# Substitutions in a minibinder against serine acetyltransferase

The target was serine acetyltransferase from Bacillota.

Target sequence: MLFKRRRKIAEVILQKDPACRNLFEAMFLYPAVTALLSHERAHRLYLKGHTTWARWISHRSRNKTGIEIHPGARIGERLFIDHGTGVVIGETAVIGDDVTIYHGVTLGGRGKSKTKRHPTIGHRVLLGAGSTVLGPIVVGDDAKVGAGAVVLDPVPAHATVVGIPAEVVHQR

Starting binder sequence: VSEEEEKKREKMYKQAEKDMKELSIEQLKKALKVLEEALALGDDENFRFLIKKVKEILKIKEKEENQ

In silico complex, binder last:
Amino acid sequence: MLFKRRRKIAEVILQKDPACRNLFEAMFLYPAVTALLSHERAHRLYLKGHTTWARWISHRSRNKTGIEIHPGARIGERLFIDHGTGVVIGETAVIGDDVTIYHGVTLGGRGKSKTKRHPTIGHRVLLGAGSTVLGPIVVGDDAKVGAGAVVLDPVPAHATVVGIPAEVVHQR
Amino acid sequence: VSEEEEKKREKMYKQAEKDMKELSIEQLKKALKVLEEALALGDDENFRFLIKKVKEILKIKEKEENQ
């Protein structure tokens, strides 16, 4: 049911954002909830081959939320998008569970392949504000990408990367 | 609708009404817009109830602010 799914998507905001006071605010005052619900609809249509309808839904969602998610992107559970303005998630991106994405993050394509050309983000990854991850690379589970970083190479699990180009500064 | 489901719904509605009363007029207007858009995508009795309640609370708050 749409109401129950909206509530479930919103619950991570209540847990993760100290500014969020209650579930009603999470469900109806956080644009990321609208963006993620719209994406679920767009992704189903995309998988059925209704690509034009899927793109239409994603464009309308972007206009309302400032969050751009290509219908082809595969998104796990409990994605937390903080503020979300300027987030761009490309067609072949894969995002695991319990990921945090801050505003202005880009999961972008690299190369001219029509297939996998966007990043795979592992579980419990943190993508800092304004960071960019390009190409069909893997960001391992529990990795942290520093704000403003430009990631061009795979990131090991549990690693922290910063800078342009991003380099490992801590790993456990 | 089972008795257990009705009881959960009533509890959720009471909590949502309490939450709405803590919001500003601007926040309630924004939430109403999102609720109306959600209803347009699929009819749901929960959205209809919440829309009605937001409108009621908005009317009260707007009257109080104009005094």

All structures and binding effects described here were computed, and none was tested by experiment.

## N46L

The first step modeled N46L, and it appeared to impair binding. In the starting design, Asn46 on the binder's third helix lay against the target's Phe3. Leucine might have seemed a natural partner for that ring, but the variant could not be placed reliably on the target, leaving the cause unclear.

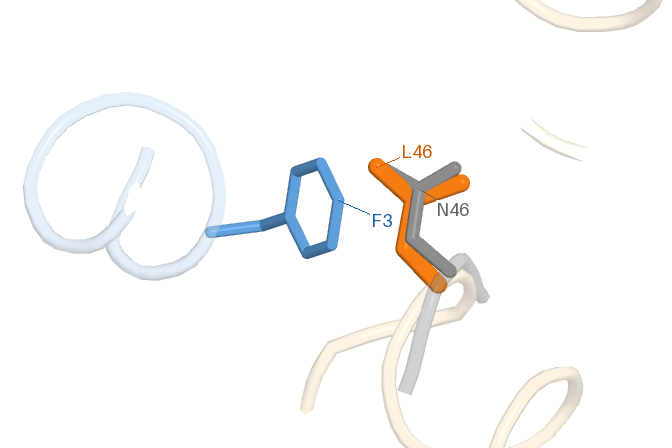
N46L beside target Phe3, with the old side chain in gray, the new one in orange and the target in blue. Only one of the repeated predictions is pictured each time, with dashes for its possible hydrogen bonds; a bond that most other predictions lack is treated as absent in the text.

## A16E

The A16E variant's predicted affinity was lower than that of the parent sequence, meaning the best design so far. Ala16, on the binder's first helix, had just grazed the target's Phe24. No dependable binding arrangement emerged with glutamate, perhaps because a longer, charged side chain fitted poorly beside that nonpolar ring.

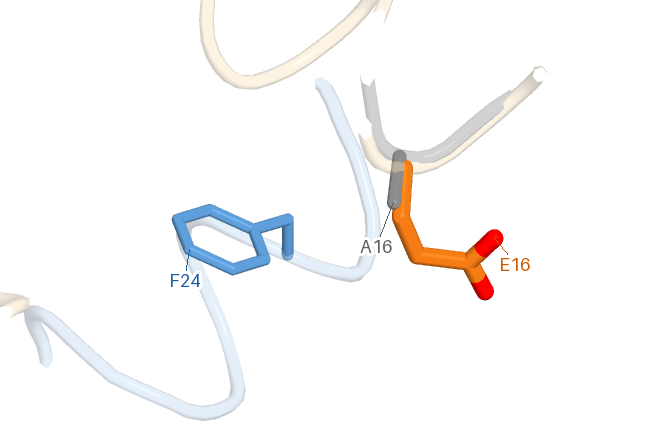
A16E next to target Phe24.

## F47R

F47R was worth a look, because it severely weakened predicted binding. Phe47 on the binder's third helix had nestled among the target's Leu2, Phe3, Arg6 and Phe28. With arginine, the binder's position became uncertain. A positive charge was presumably unwelcome in a largely hydrophobic patch that already held an arginine.

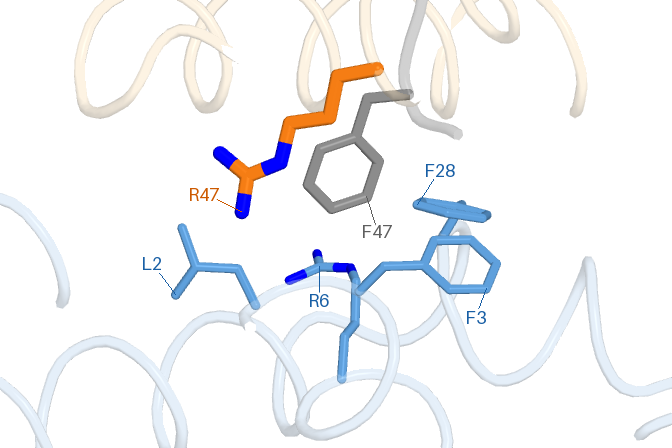
F47R, overlaid on the parent's pose, with target Leu2, Phe3, Arg6 and Phe28.

## E22L and L23V

This step modeled E22L and L23V together, and binding appeared to suffer greatly. The binder's Glu22, ending the first helix, had only brushed target Arg21 and Asn22, while Leu23 in the following loop had rested against target Phe24, Glu25 and Leu29. The variant gave no trustworthy complex. A shorter valine may have fallen short of that patch, but neither substitution was tried alone.

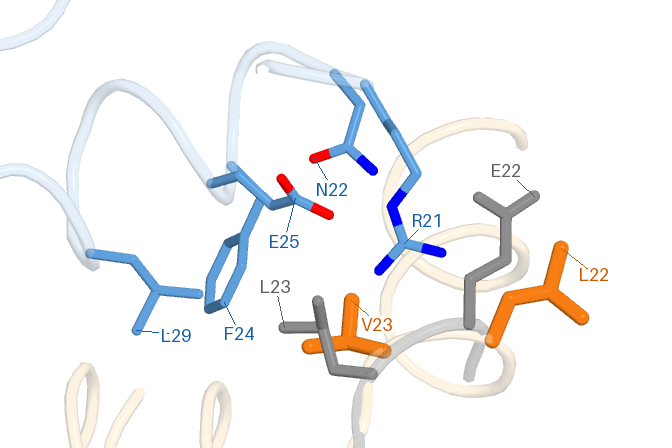
E22L and L23V, overlaid on the parent's pose, with target Arg21, Asn22, Phe24, Glu25 and Leu29.

## A16G

Compared with the parent sequence, A16G had a much lower computed affinity. It removed the methyl group that had lightly touched the target's Phe24, and the binding geometry was left unresolved. Glycine may also have loosened the binder's first helix. Since glutamate had fared poorly too, the position seemed to suit something small, nonpolar and comfortable in a helix.

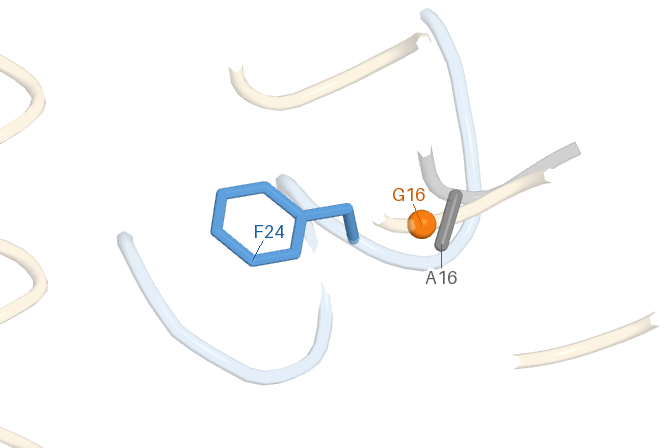
A16G next to target Phe24.

## D19A and F47L

The pairing of D19A and F47L deserved attention, because it sharply reduced predicted binding. Asp19 on the binder's first helix had met target Asn22 and Phe24, and binder Phe47 had sat among target Leu2, Phe3, Arg6 and Phe28. No reliable placement was found for the variant. Leucine may have filled the ring's space poorly, although this step could not separate the substitutions. The starting design remained the parent sequence.

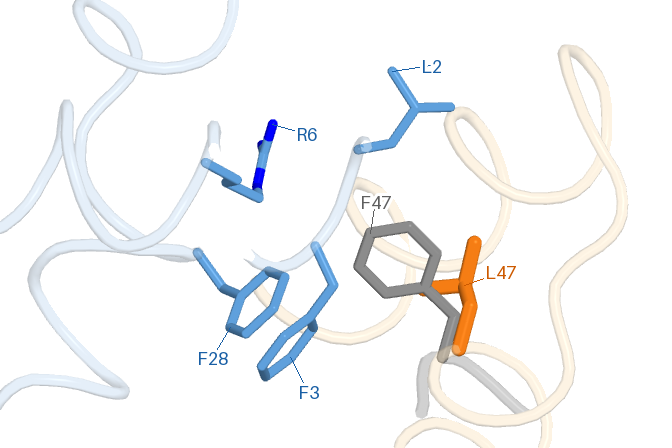
F47L, overlaid on the parent's pose, with target Leu2, Phe3, Arg6 and Phe28.

## K8D and A38D

What was modeled next was K8D with A38D, and the pair appeared to enhance binding greatly. Neither Lys8 on the binder's first helix nor Ala38 on its second had made a lasting contact with the target. Now Asp8 formed a salt bridge with target Arg7, while Asp38 formed one with target Arg6 and also leaned against target Leu2.

The likely lesson was charge complementarity, with two neighboring target arginines each receiving an acidic partner. How the gain was shared remained unknown, and both substitutions were carried forward.

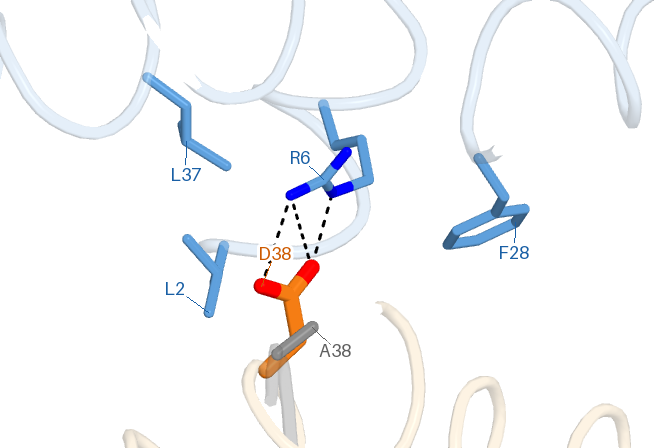
A38D among target Leu2, Arg6, Phe28 and Leu37.

## G42E

The G42E variant's predicted affinity was higher than that of the new parent sequence. Gly42, in the loop after the binder's second helix, had lacked a consistent partner. Glutamate reached the target's Met1 and Leu2, lying against both and hydrogen bonding to their backbone. Its carboxylate could accept bonds from exposed backbone NH groups, which plausibly explained the gain. G42E was kept.

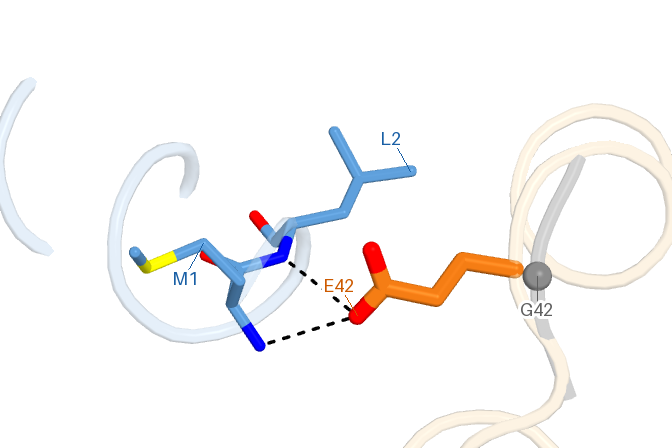
G42E with target Met1 and Leu2.

## E37W

E37W was instructive, because it impaired modeled binding. Glu37 on the binder's second helix had formed a salt bridge with the target's Lys64. Tryptophan lay against target Thr34 and Lys64 but could not pair with the charge. Elsewhere, binder Leu41 lost contact with target Leu2, and binder Glu42 no longer rested against target Met1. The added bulk apparently did not repay those losses, and it was dropped.

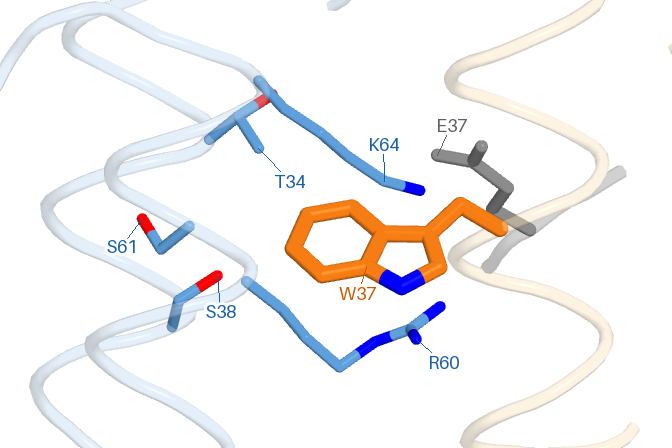
E37W with target Thr34, Ser38, Arg60, Ser61 and Lys64.

## E5D

Here the modeled substitution was E5D, and it appeared to leave binding about the same. Neither acid made a persistent target contact from this position early in the binder's first helix, so shortening the side chain probably had little to disturb. The parent sequence kept Glu5.

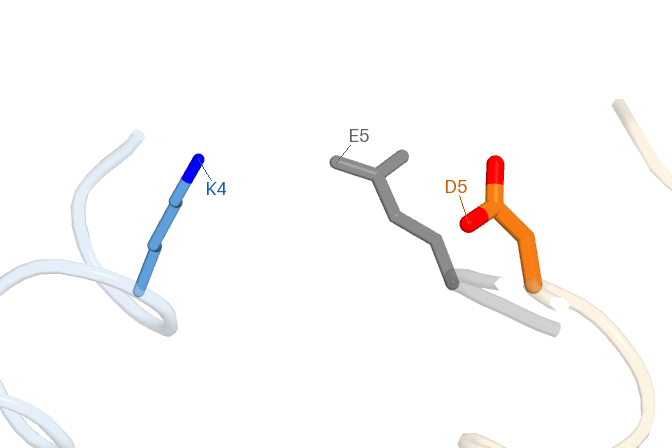
E5D shown with target Lys4.

## M12A

With M12A, the expected affinity fell far below that of the parent sequence. Met12 on the binder's first helix had pressed against the target's Phe3, whereas alanine maintained no contact. The salt bridge from binder Asp8 to target Arg7 also vanished, and a new hydrogen bond from binder Glu22 to target Asn22 evidently did not compensate. The long methionine may have both covered the ring and held this part of the helix in position.

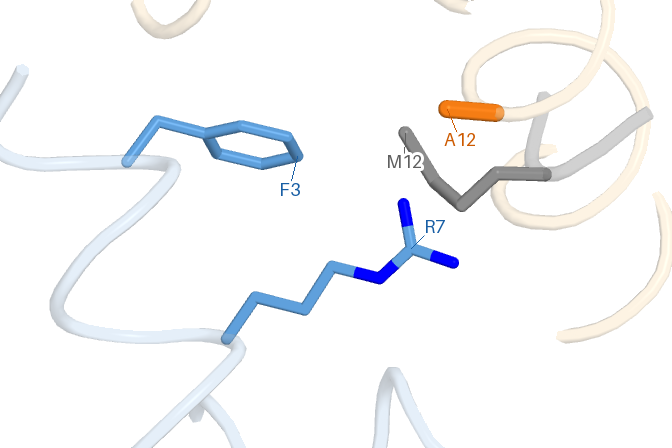
M12A with target Phe3 and Arg7.

## L41V and F47Y

L41V with F47Y merited a look, because the pair hardly moved predicted binding. At the end of the binder's second helix, Val41 touched target Leu2 and Arg41, as leucine had. Binder Tyr47 preserved the phenylalanine's contacts with target Leu2, Phe3 and Phe28, and added a hydrogen bond to the backbone of Phe3. Both conservative changes seemed tolerated, though opposing effects could have canceled. Neither was carried forward.

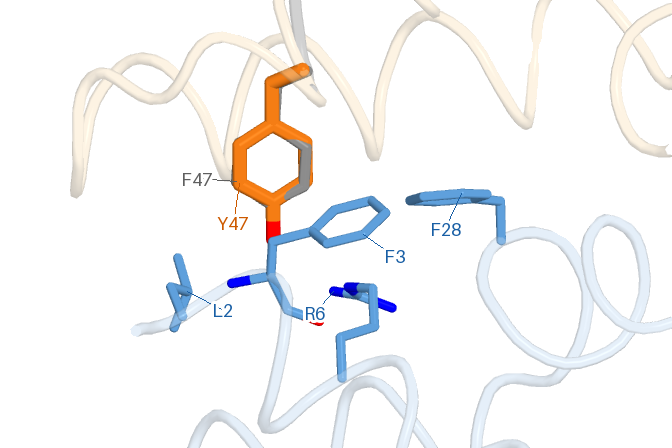
F47Y among target Leu2, Phe3, Arg6 and Phe28.

## V34T

When V34T was modeled, binding appeared essentially unaffected. Val34 on the binder's second helix had sat against the target's Phe28. The similarly shaped threonine kept that contact and hydrogen bonded to the same residue's backbone, while binder Ala31 picked up a contact with target Leu29. The new bond may only have repaid the cost of taking a hydroxyl out of water. Valine stayed.

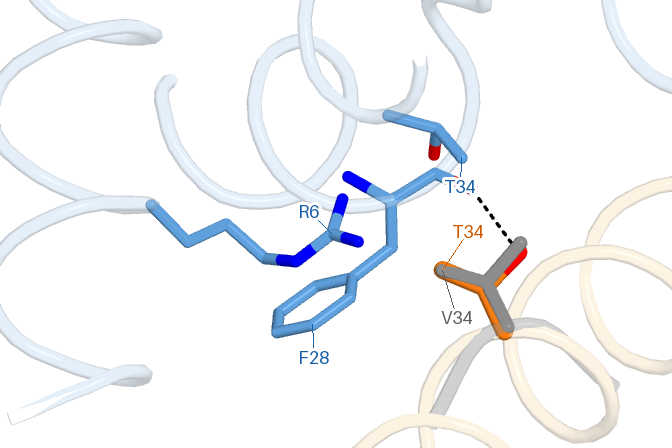
V34T with target Arg6, Phe28 and Thr34.

## V54Y

The V54Y variant's computed affinity was far lower than the parent sequence's. Val54 on the binder's third helix had been in contact with the target's Phe24, and with tyrosine no convincing complex emerged. The much larger side chain may have crowded the space that the target's ring occupied.

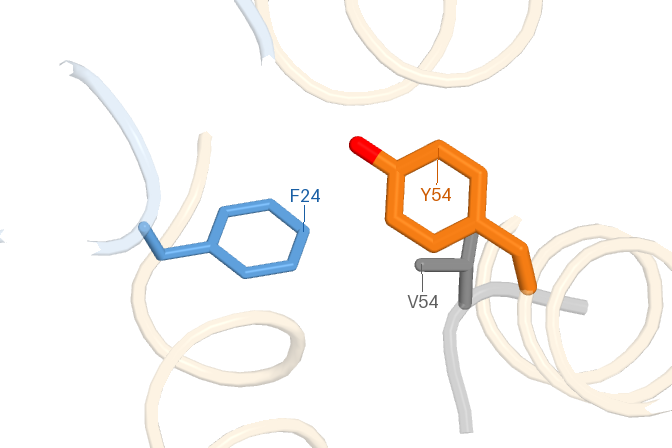
V54Y next to target Phe24.

## D19A

D19A on its own was worth examining, because it improved predicted binding. In the parent sequence, Asp19 on the binder's first helix had touched target Asn22. Alanine settled against target Phe24 instead, and binder Leu23 gained a contact with target Glu25. A small, helix-favoring, nonpolar residue probably suited the edge of that ring better than a carboxylate did, and D19A joined the parent sequence.

The earlier loss with D19A and F47L now looked more likely to have come from F47L, although the parent sequence had changed in between.

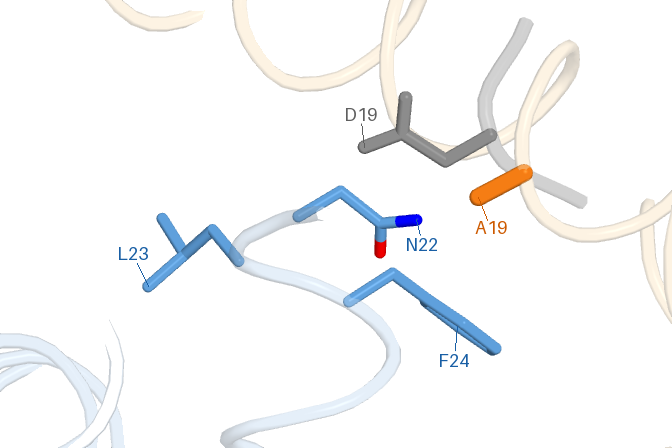
D19A with target Asn22, Leu23 and Phe24.

## L41E and D44V

Modeled together, L41E and D44V appeared to impair binding severely. The binder's Leu41 had rested against target Leu2 and Arg41, while its loop residue Asp44 had only skimmed target Met1 and Phe3. Glutamate might have been expected to pair with the arginine, but the variant had no well-defined place on the target. Lost hydrophobic contact or a disturbed loop could each have contributed, and both substitutions were left behind.

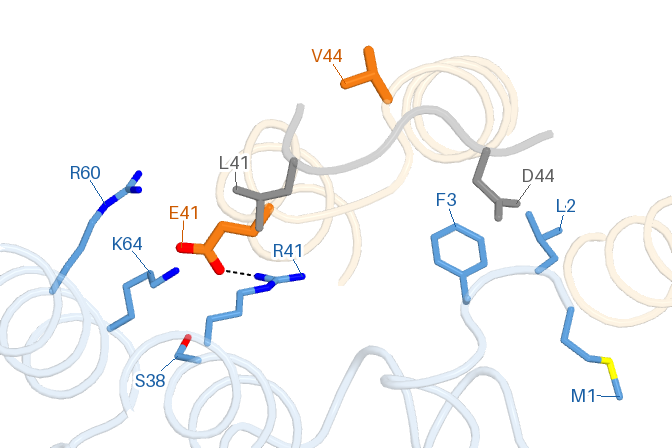
L41E and D44V with target residues including Met1, Leu2, Phe3 and Arg41.

## Q27V

Relative to the parent sequence, Q27V had a lower predicted affinity. Both glutamine and valine met the target's Leu29 from the binder's second helix, but farther along it, Leu35 lost its contact with target Phe24. The branched valine may have shifted how the helix sat, so that the cost appeared away from the substitution itself. Gln27 was retained.

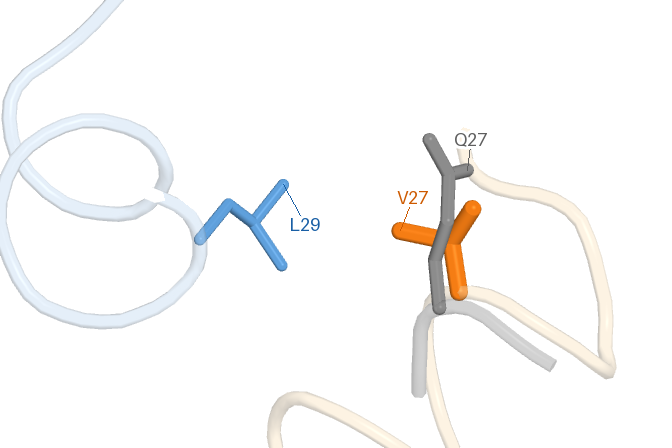
Q27V next to target Leu29.

## E37Q

E37Q was of interest, because it left computed binding roughly where it had been. The salt bridge between binder Glu37 and target Lys64 gave way to a hydrogen bond from glutamine. Taken with the tryptophan result, this suggested that a polar partner of similar size was enough for the lysine, even without a charge. The parent sequence kept glutamate.

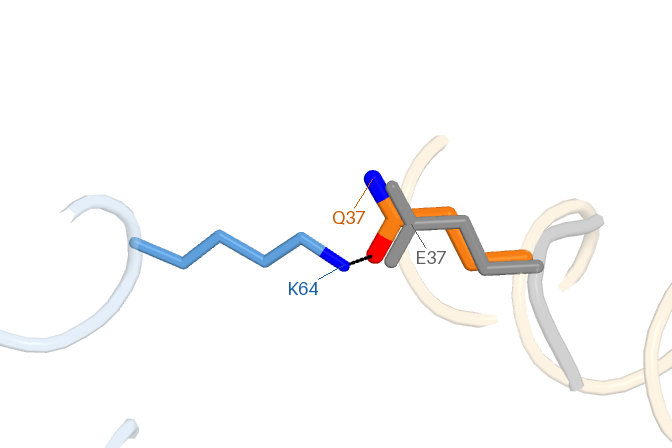
E37Q next to target Lys64.

## K8D, D19A, A38D and G42E together

The best design of the series carried K8D, D19A, A38D and G42E. Its predicted binding was far better than that of the starting design, and its interface was modeled with confidence.

Final binder sequence: VSEEEEKDREKMYKQAEKAMKELSIEQLKKALKVLEEDLALEDDENFRFLIKKVKEILKIKEKEENQ

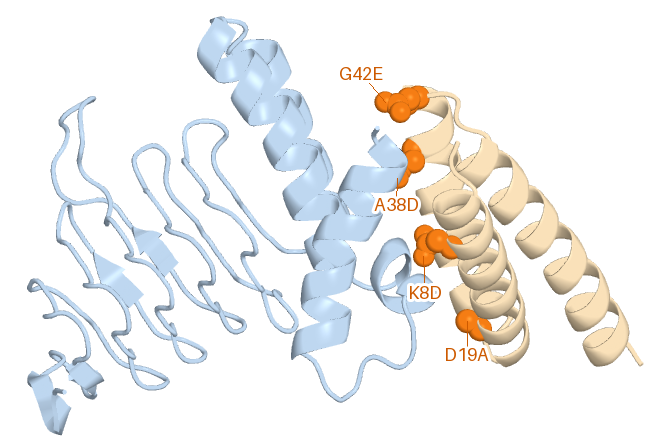
The whole final complex, with the target in pale blue, the binder in pale orange and the side chains changed from the start as orange spheres.

So what did this target want from a binder? The predictions favored, first, a hydrophobic surface fitted around the target's Phe3, Phe24 and Phe28. The binder's Met12, Asn46, Phe47 and Leu50 met the first ring; its Ala16, Ala19, Met20, Leu23, Ala31 and Leu35 surrounded the second; and its Val34, Leu35, Phe47 and Leu50 covered the third. Among the variants tried, the preference was for a long nonpolar side chain at binder position 12, an aromatic ring at 47, alanine at 16 and 19, and a compact residue at 54.

Around that surface, the predictions favored polar partners. These were aspartates at binder positions 8 and 38, tried only as a pair, for target Arg7 and Arg6; glutamate at 42 for the backbone of target Met1 and Leu2; and glutamate or glutamine at 37 for target Lys64. Variants with extra hydrogen bonds from binder positions 34 or 47 offered no clear advantage.

The predictions argued against glutamate or glycine at binder position 16, arginine at 47, trimming Met12, valine at 27, and bulky rings at 37 or 54. Shortening the binder's Leu23 or putting a charge in place of its Leu41 also looked risky, although each was seen only alongside another substitution.